A helix that lies along another protein has to settle exposed hydrocarbon and exposed charge at the same time. The site considered here, on a type II toxin-antitoxin system RelE/ParE family toxin from Myxococcota, offers both: a strand and two helices present aliphatic and aromatic side chains among acidic and basic ones. The binder is a 78-residue miniprotein. All structures and effects are computed, and none has been confirmed by experiment.

Target sequence: MKTIEFAPAARAELDAAADRYEMERPGRGARFYAAVERTVKMIVQFPAVGPLFPGIRADLGVRRRIVRGFPFVVGYRVIAETIRIEAVAHMHRRPGYWRSRVR

Starting binder: EETIDLEHFAFEAFARAFKLFISAIRSGTLTKSERKRYMSEFKSAARKLMRRAFNGDDDDDEERRKYLAKILRELREL

Here is the predicted structure of the unmutated complex.
């Protein structure tokens, strides 16, 4: 079974978005955590199915999956037996803001 | 090491989501229907984690099972 590693900035993005959703409507942050968990589960099961992340060099192998029910994507890549989560990013943000995480 | 397996991630996501849910209940901002629905969802998620994720005999798995059992008990009392 593949292991998961969150880049520290990606973990911070996850927690901040969940907190923001919870401030907007109680219970929504909890739903966001659950949706991200389902997305990560799908990534572990089918790591090659997510399309390459637009705006990131293709040879870095960074892929994305949409977080269903929320305007977020999970940016990830496969490094050996690890799924590294590089970003939990709002769809309207350019990928360039986190590009340095994947050199 | 910074790596975790999927089961550990699922447990941590559940725990953080539950903390947010309890805060929402205590603040009194959820409708009765929302509270009932979320309680059902958390009970289901906790039971699923207990059945699938933490059936080993090491101390970490036992501790996580005890936490999930505590959560199920707390949900009955809300």
């Amino acid at each position: 079974m593949k292991t998961i590693e969150f880049a520290p900035a990606a973990r911070a993005e996850l927690d901040a978005a969940a907190d923001r959703y919870e401030m907007e409507r109680p219970g929504r942050g909890a739903r966001f955590y659950a949706a991200v968990e389902r997305t990560v589960k799908m990534i572990v099961q089918f790591p090659a199915v997510g399309p390459l992340f637009p705006g990131i060099r293709a040879d870095l192998g960074v892929r994305r999956r949409i977080v269903r029910g929320f305007p977020f994507v999970v940016g990830y890549r496969v490094i050996a037996e690890t799924i590294r989560i590089e970003a939990v990013a709002h769809m309207h943000r350019r990928p360039g803001y986190w590009r340095s995480r994947v050199r | 090491e910074e790596t975790i397996d999927l089961e550990h991630f699922a447990f941590e996501a559940f725990a953080r989501a539950f903390k947010l849910f309890i805060s929402a209940i205590r603040s009194g901002t959820l409708t009765k229907s929302e509270r009932k629905r979320y309680m059902s969802e958390f009970k289901s998620a906790a039971r699923k984690l207990m059945r699938r994720a933490f059936n080993g005999d090491d101390d970490d798995d036992e501790e996580r099972r005890k936490y999930l059992a505590k959560i199920l008990r707390e949900l009955r009392e809300l």

The binder's N-terminal segment pairs with the target's strand, its first helix runs along the site, and its second helix reaches the region around target Gly27. Each mutant is made from, and compared with, the incumbent, meaning the best design so far.

A17V is predicted to weaken binding. Ala17, in the binder's first helix, rests against target Ala30, whereas the valine mutant cannot be placed reliably on the target. An alanine facing an alanine suggests a close approach of the backbones, with little room for a branched side chain.

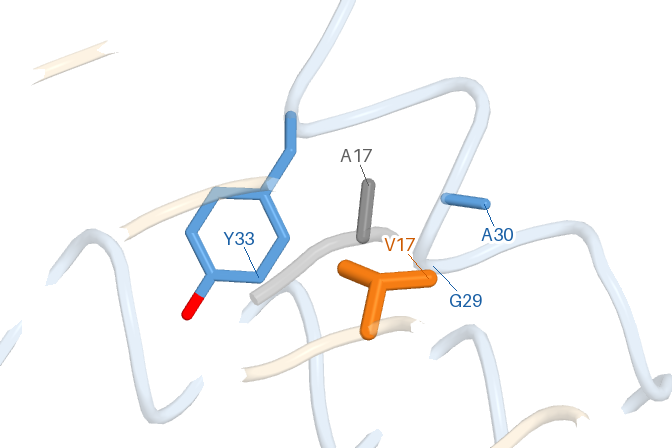
A17V near target Gly29, Ala30 and Tyr33, with the old side chain gray, the new one orange and target residues blue. Here and below, any dashes link polar atoms that lie close in one sampled model; the discussion ignores those that don't recur across predictions.

I4F+A13K is expected to be a much weaker binder. Binder Ile4 touches target Ile4 and shares a backbone hydrogen bond with it, while binder Ala13 meets target Glu37. The mutant has no dependable binding geometry. Lysine might seem a natural partner for glutamate, but its effect cannot be separated from that of the bulkier ring at the strand.

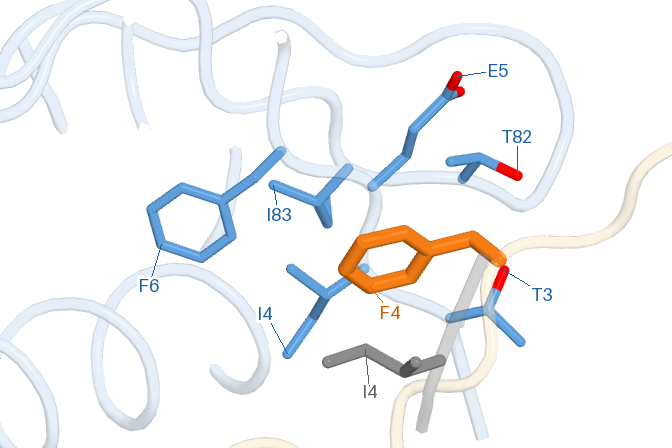
I4F laid onto the earlier design's pose, near target Thr3, Ile4, Glu5 and Phe6.

For F9L the predicted effect is negative. Phe9 of the first helix lies among target Ile4, Phe6, Glu37 and Val40, and with leucine the docking becomes uncertain. Since leucine is also hydrophobic, this patch probably requires the size or flat shape of the ring.

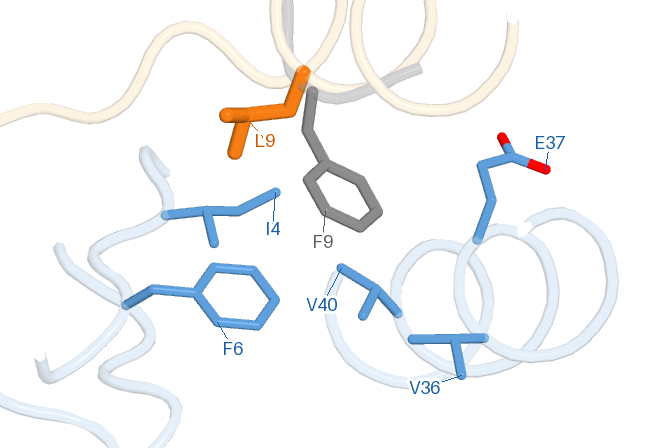
F9L laid onto the earlier design's pose, near target Ile4, Phe6, Glu37 and Val40.

T3I+A17D is predicted to weaken binding greatly. The original binder residues touch target Thr3 and Ala30, respectively, and no clear arrangement emerges for their replacements. Aspartate would have to shed water against a methyl group that cannot compensate its charge, a plausible cost, although the isoleucine may contribute.

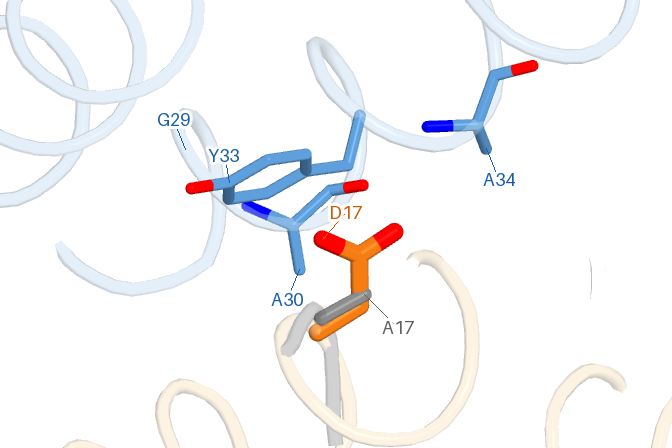
A17D laid onto the earlier design's pose, near target Gly29, Ala30, Tyr33 and Ala34.

With A17N+E34L, the predicted effect is strongly negative, and the binder's position is again unresolved. The mutations put an amide where alanine met target Ala30 and remove the second helix's salt bridge from Glu34 to target Arg25. Either could matter, but crowding at position 17 would fit valine, aspartate and asparagine alike.

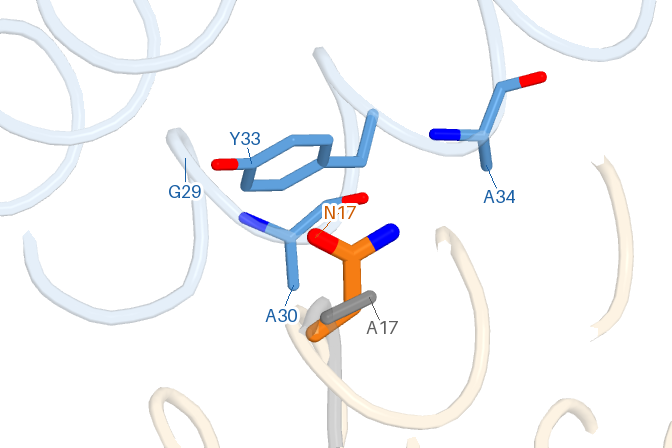
A17N laid onto the earlier design's pose, near target Gly29, Ala30, Tyr33 and Ala34.

F9E+T29E is expected to bind far more weakly. Binder Thr29, in the loop after the first helix, originally touches target Pro26; the mutant yields no trustworthy complex. Replacing Phe9 with a carboxylate, in a largely nonpolar patch beside target Glu37, is the likelier cause, though it is not isolated here.

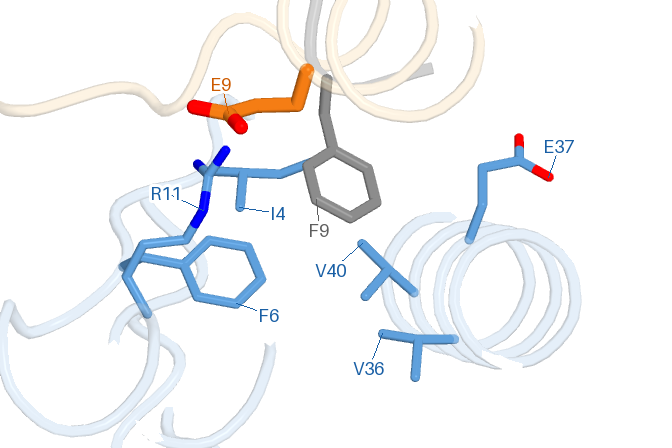
F9E laid onto the earlier design's pose, near target Ile4, Phe6, Glu37 and Val40.

E1S+Y38F is predicted to strengthen binding and becomes the incumbent. The binder's terminal Glu1 has no lasting partner, but Ser1 hydrogen-bonds to target Glu5 and touches Pro8. In the second helix, Phe38 keeps the tyrosine's contacts with target Gly27 and Arg31, so the hydroxyl appears dispensable. The gain may come from removing an acid near Glu5, from the less polar ring, or from both.

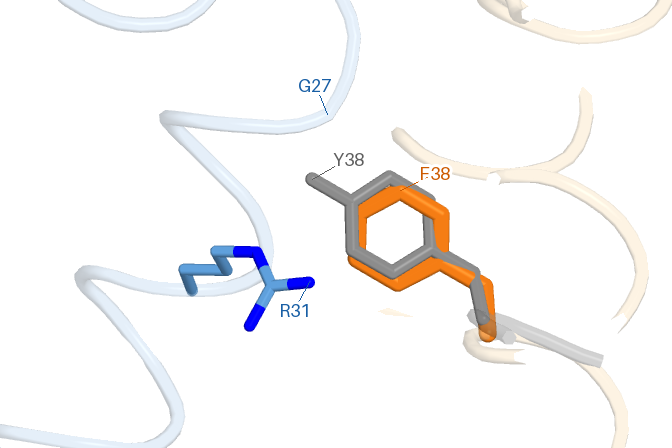
Y38F beside target Gly27 and Arg31.

The predicted effect of A13L is positive, and the leucine is carried forward. Where alanine reaches only target Glu37, leucine also meets Tyr33 and Val36, presumably filling nonpolar space that the methyl group leaves empty. Elsewhere, binder Ala17 comes against target Tyr33, and binder Glu41 forms a salt bridge with target Arg31.

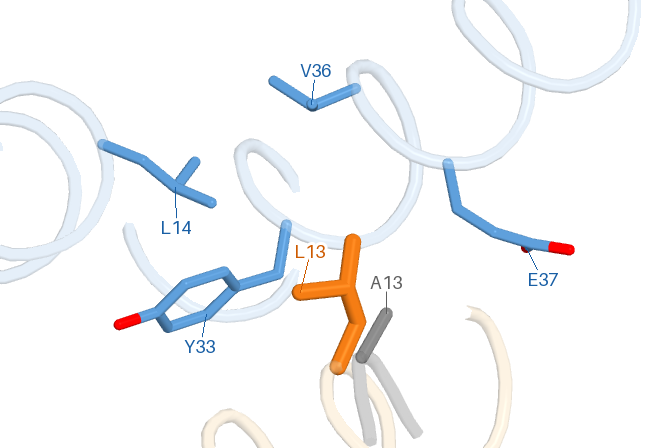
A13L among target Leu14, Tyr33, Val36 and Glu37.

F9Y+R37E is expected to be a weaker binder. Tyr9 keeps the neighbors of Phe9, and in the second helix an arginine close to target Arg31 gives way to a glutamate that pairs with it. Despite that apparent improvement, binder Leu13 loses touch with target Tyr33. Burial of the tyrosine hydroxyl may be costly, but the contacts do not settle the cause.

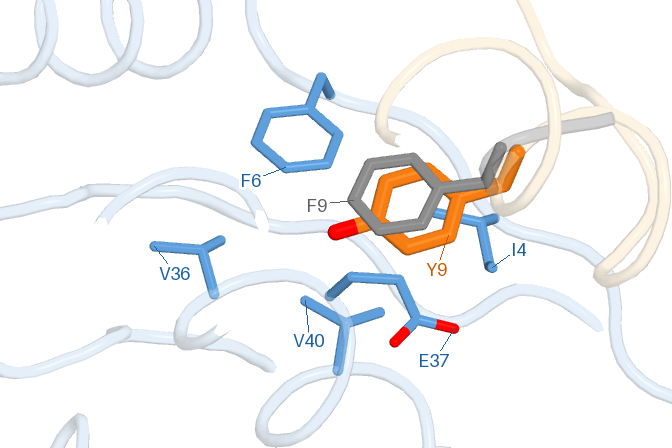
F9Y among target Ile4, Phe6, Val36, Glu37 and Val40.

R16K is predicted to strengthen binding and is retained. In the first helix, Arg16 forms a salt bridge with target Asp15 and leans on Tyr33, but also approaches the positive charge of target Arg11. Lysine preserves the favorable interactions without that approach in this model, which suggests reduced repulsion.

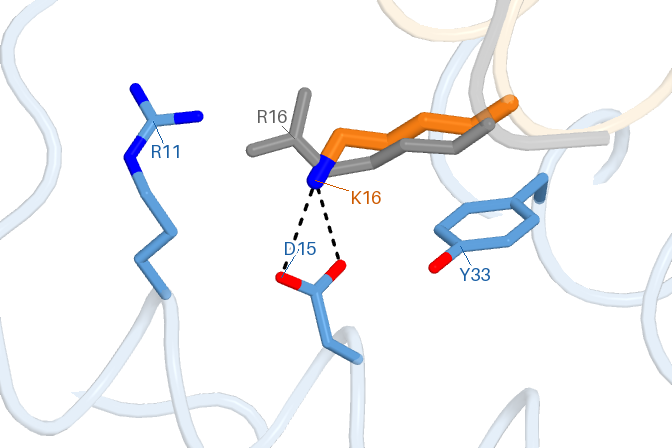
R16K near target Arg11, Asp15 and Tyr33.

For L20R, the predicted effect is negative. Leu20, late in the first helix, covers target Glu22, Gly29, Ala30 and Tyr33. Arginine gains a salt bridge to target Asp19 and a hydrogen bond to Tyr33 but leaves Gly29 and Ala30. The polar bonds apparently fail to repay the loss of nonpolar cover.

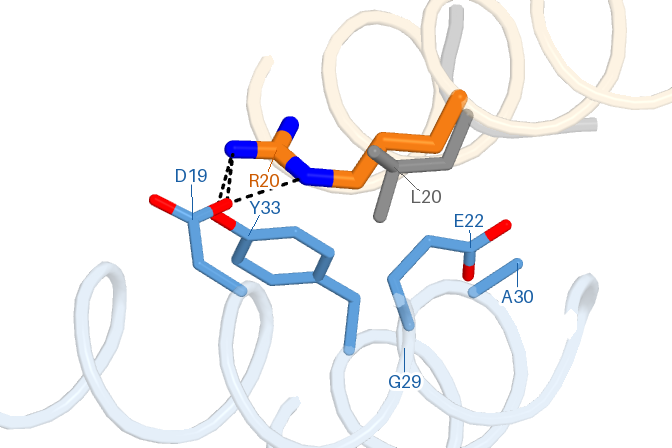
L20R near target Asp19, Glu22, Gly29, Ala30 and Tyr33.

L20F+R52E is expected to be a stronger binder and replaces the incumbent. Phenylalanine keeps the leucine's partners and extends to target Ala18 and Asp19, while binder Phe9 slips away from target Glu37. Position 52, in the second helix, has no persistent contact with either side chain. The broader ring is therefore the likelier source of the gain, although net charge changes too.

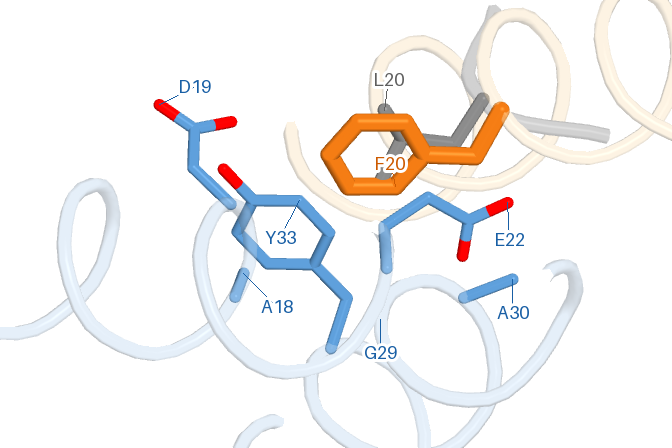
L20F near target Ala18, Asp19, Glu22, Gly29, Ala30 and Tyr33.

A24F+E41D is predicted to weaken binding. At the end of the first helix, Phe24 adds target Glu22 to the alanine's contact with Pro26. In the second helix, the shorter Asp41 loses the salt bridge to target Arg31. That loss may outweigh the added surface, or a nonpolar ring may sit poorly beside Glu22.

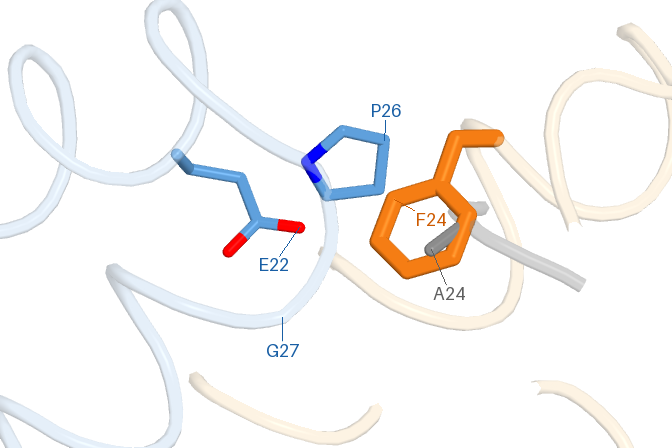
A24F beside target Glu22, Pro26 and Gly27.

K16R+R37K leaves predicted binding essentially unchanged and is not kept. Binder Arg16 returns to the vicinity of target Arg11, stays on Tyr33 and loses the salt bridge to Asp15. Binder Lys37 remains near target Arg31, as the arginine was. The contacts do not explain the neutral result, so the advantage of Lys16 may depend on context.

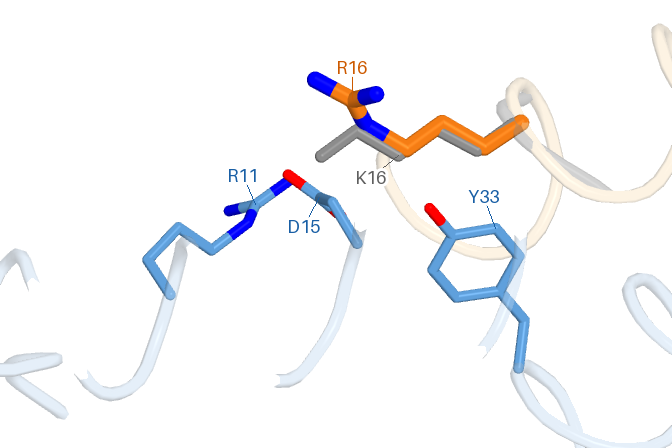
K16R near target Arg11, Asp15 and Tyr33.

The predicted effect of K16R+F20K is strongly negative. Binder Arg16 keeps the Asp15 salt bridge this time, while again nearing target Arg11. Lys20 pairs with target Asp19 but gives up Ala30, and its slender chain replaces a broad ring. As with L20R, an ion pair seems a poor substitute for hydrophobic bulk, though Arg16 may add to the penalty.

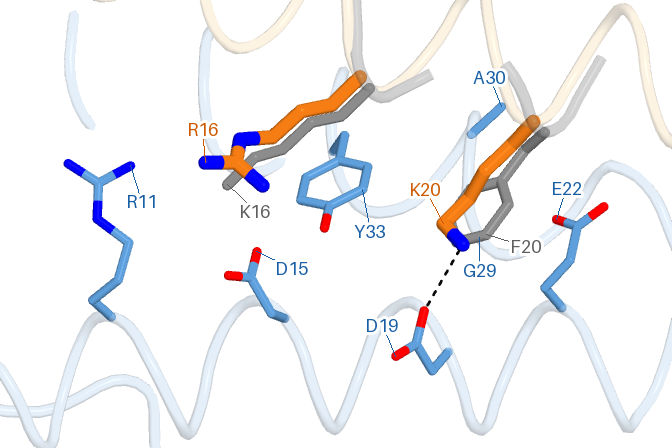
F20K and K16R near target Arg11, Asp15, Asp19, Glu22 and Tyr33.

E7G+A24H is predicted to strengthen binding, and both mutations are carried forward. Position 7, in the first helix, holds no regular partner before or after. His24 keeps the alanine's contact with target Pro26, and it both touches and hydrogen-bonds to Glu22, a bond phenylalanine cannot make. The neighborhood adjusts: binder Phe38 trades target Arg31 for Pro26, Lys16 settles against Asp15, Phe20 leaves Ala30, and Thr29 leaves Pro26. The histidine offers the more direct explanation, but an effect of the glycine is not excluded.

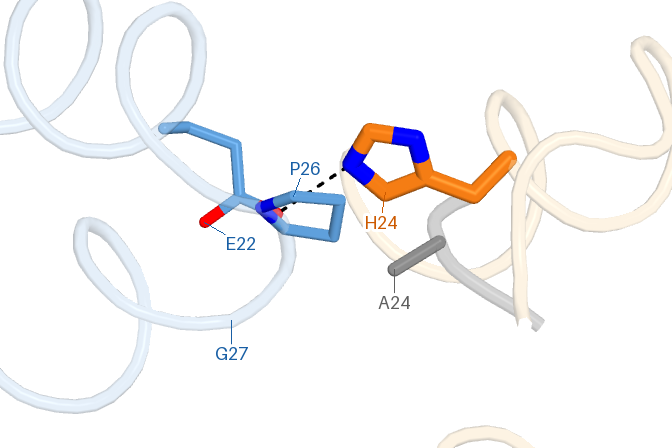
A24H beside target Glu22, Pro26 and Gly27.

F20L is expected to be a much weaker binder. Leucine retains target Glu22, Gly29 and Tyr33 but cannot reach Ala18 or Asp19. Binder Lys16 fits less closely against Asp15, and Phe38 moves from Pro26 back to Arg31. Renewed contacts of binder Phe9 with Glu37 and Ala17 with Tyr33 do not compensate. This single reversal isolates the value of the ring at position 20, which probably lies in its wider coverage.

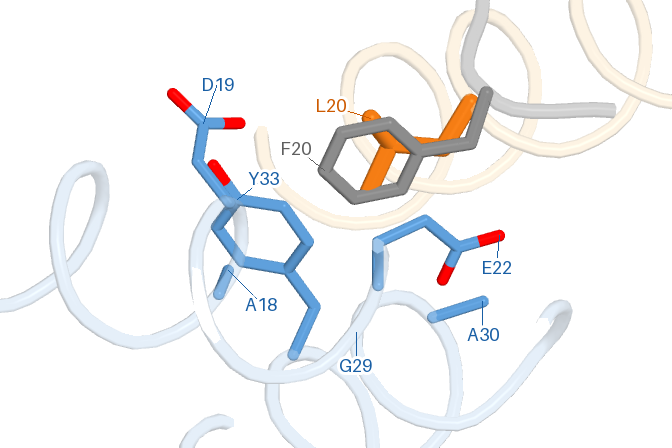
F20L near target Ala18, Asp19, Glu22, Gly29, Ala30 and Tyr33.

For E62R+E77A the predicted effect is negligible, and the incumbent stands. Both positions lie in the binder's third helix and remain clear of the target. Binder Ser1 regains a contact with target Glu5, to no evident benefit.

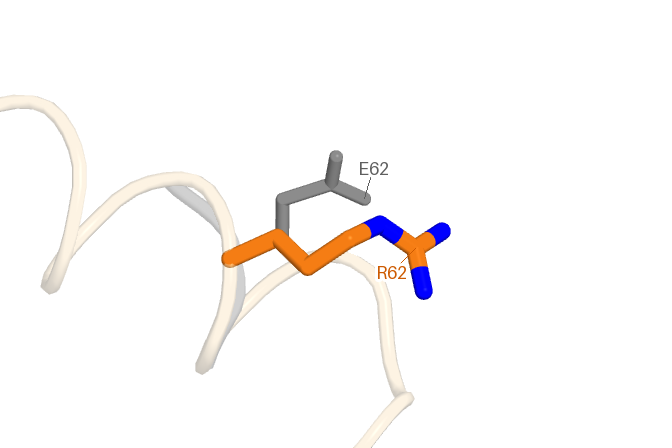
E62R, with no target residue close enough to be drawn.

A69R is expected to bind about as well as the incumbent and is not retained. Neither alanine nor arginine at this third-helix position engages the target, so the added charge presumably has nothing to act on.

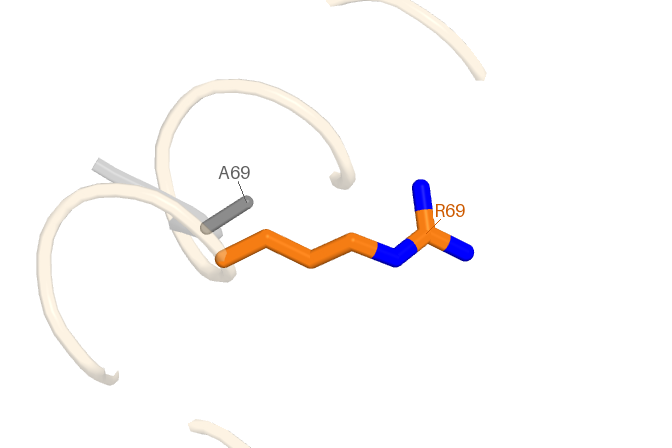
A69R, with no target residue near enough to appear.

The best design overall carries E1S+E7G+A13L+R16K+L20F+A24H+Y38F+R52E. It is predicted to bind far more strongly than the starting binder, and its interface is modelled with confidence.

Final binder: SETIDLGHFAFELFAKAFKFFISHIRSGTLTKSERKRFMSEFKSAARKLMREAFNGDDDDDEERRKYLAKILRELREL

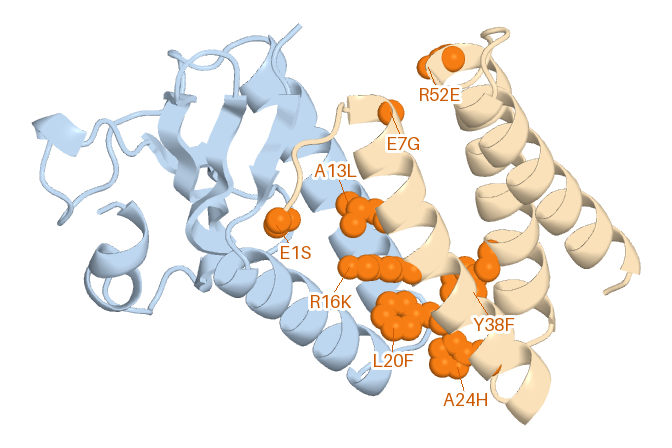
The whole final complex, with the target pale blue, the binder pale orange and side chains that differ from the start as orange spheres.

The predictions favor a binder that pairs its backbone at Ile4 with the target's strand and lays a row of well-sized hydrophobic side chains along the site. Binder Leu6 and Phe9 cover the region around target Ile4 and Val40, Leu13 lies between target Tyr33 and Glu37, and Phe20 spans from target Ala18 to Gly29 and Tyr33. Position 17 is best kept as alanine opposite target Ala30. Leucine is preferred to alanine at position 13, but falls short of phenylalanine at 9 and 20.

Around this core, the predictions favor Lys16 paired with target Asp15, although it sits near Arg11 in the final model. His24, bonded to target Glu22, and Phe38, against the loop at Pro26, are supported more tentatively, since each arrives with a second mutation. The changes to avoid are bulk at position 17, a smaller or polar residue at 9, and a charged one at 20, even when it gains a salt bridge. The charge changes tried on the third helix offer no predicted benefit.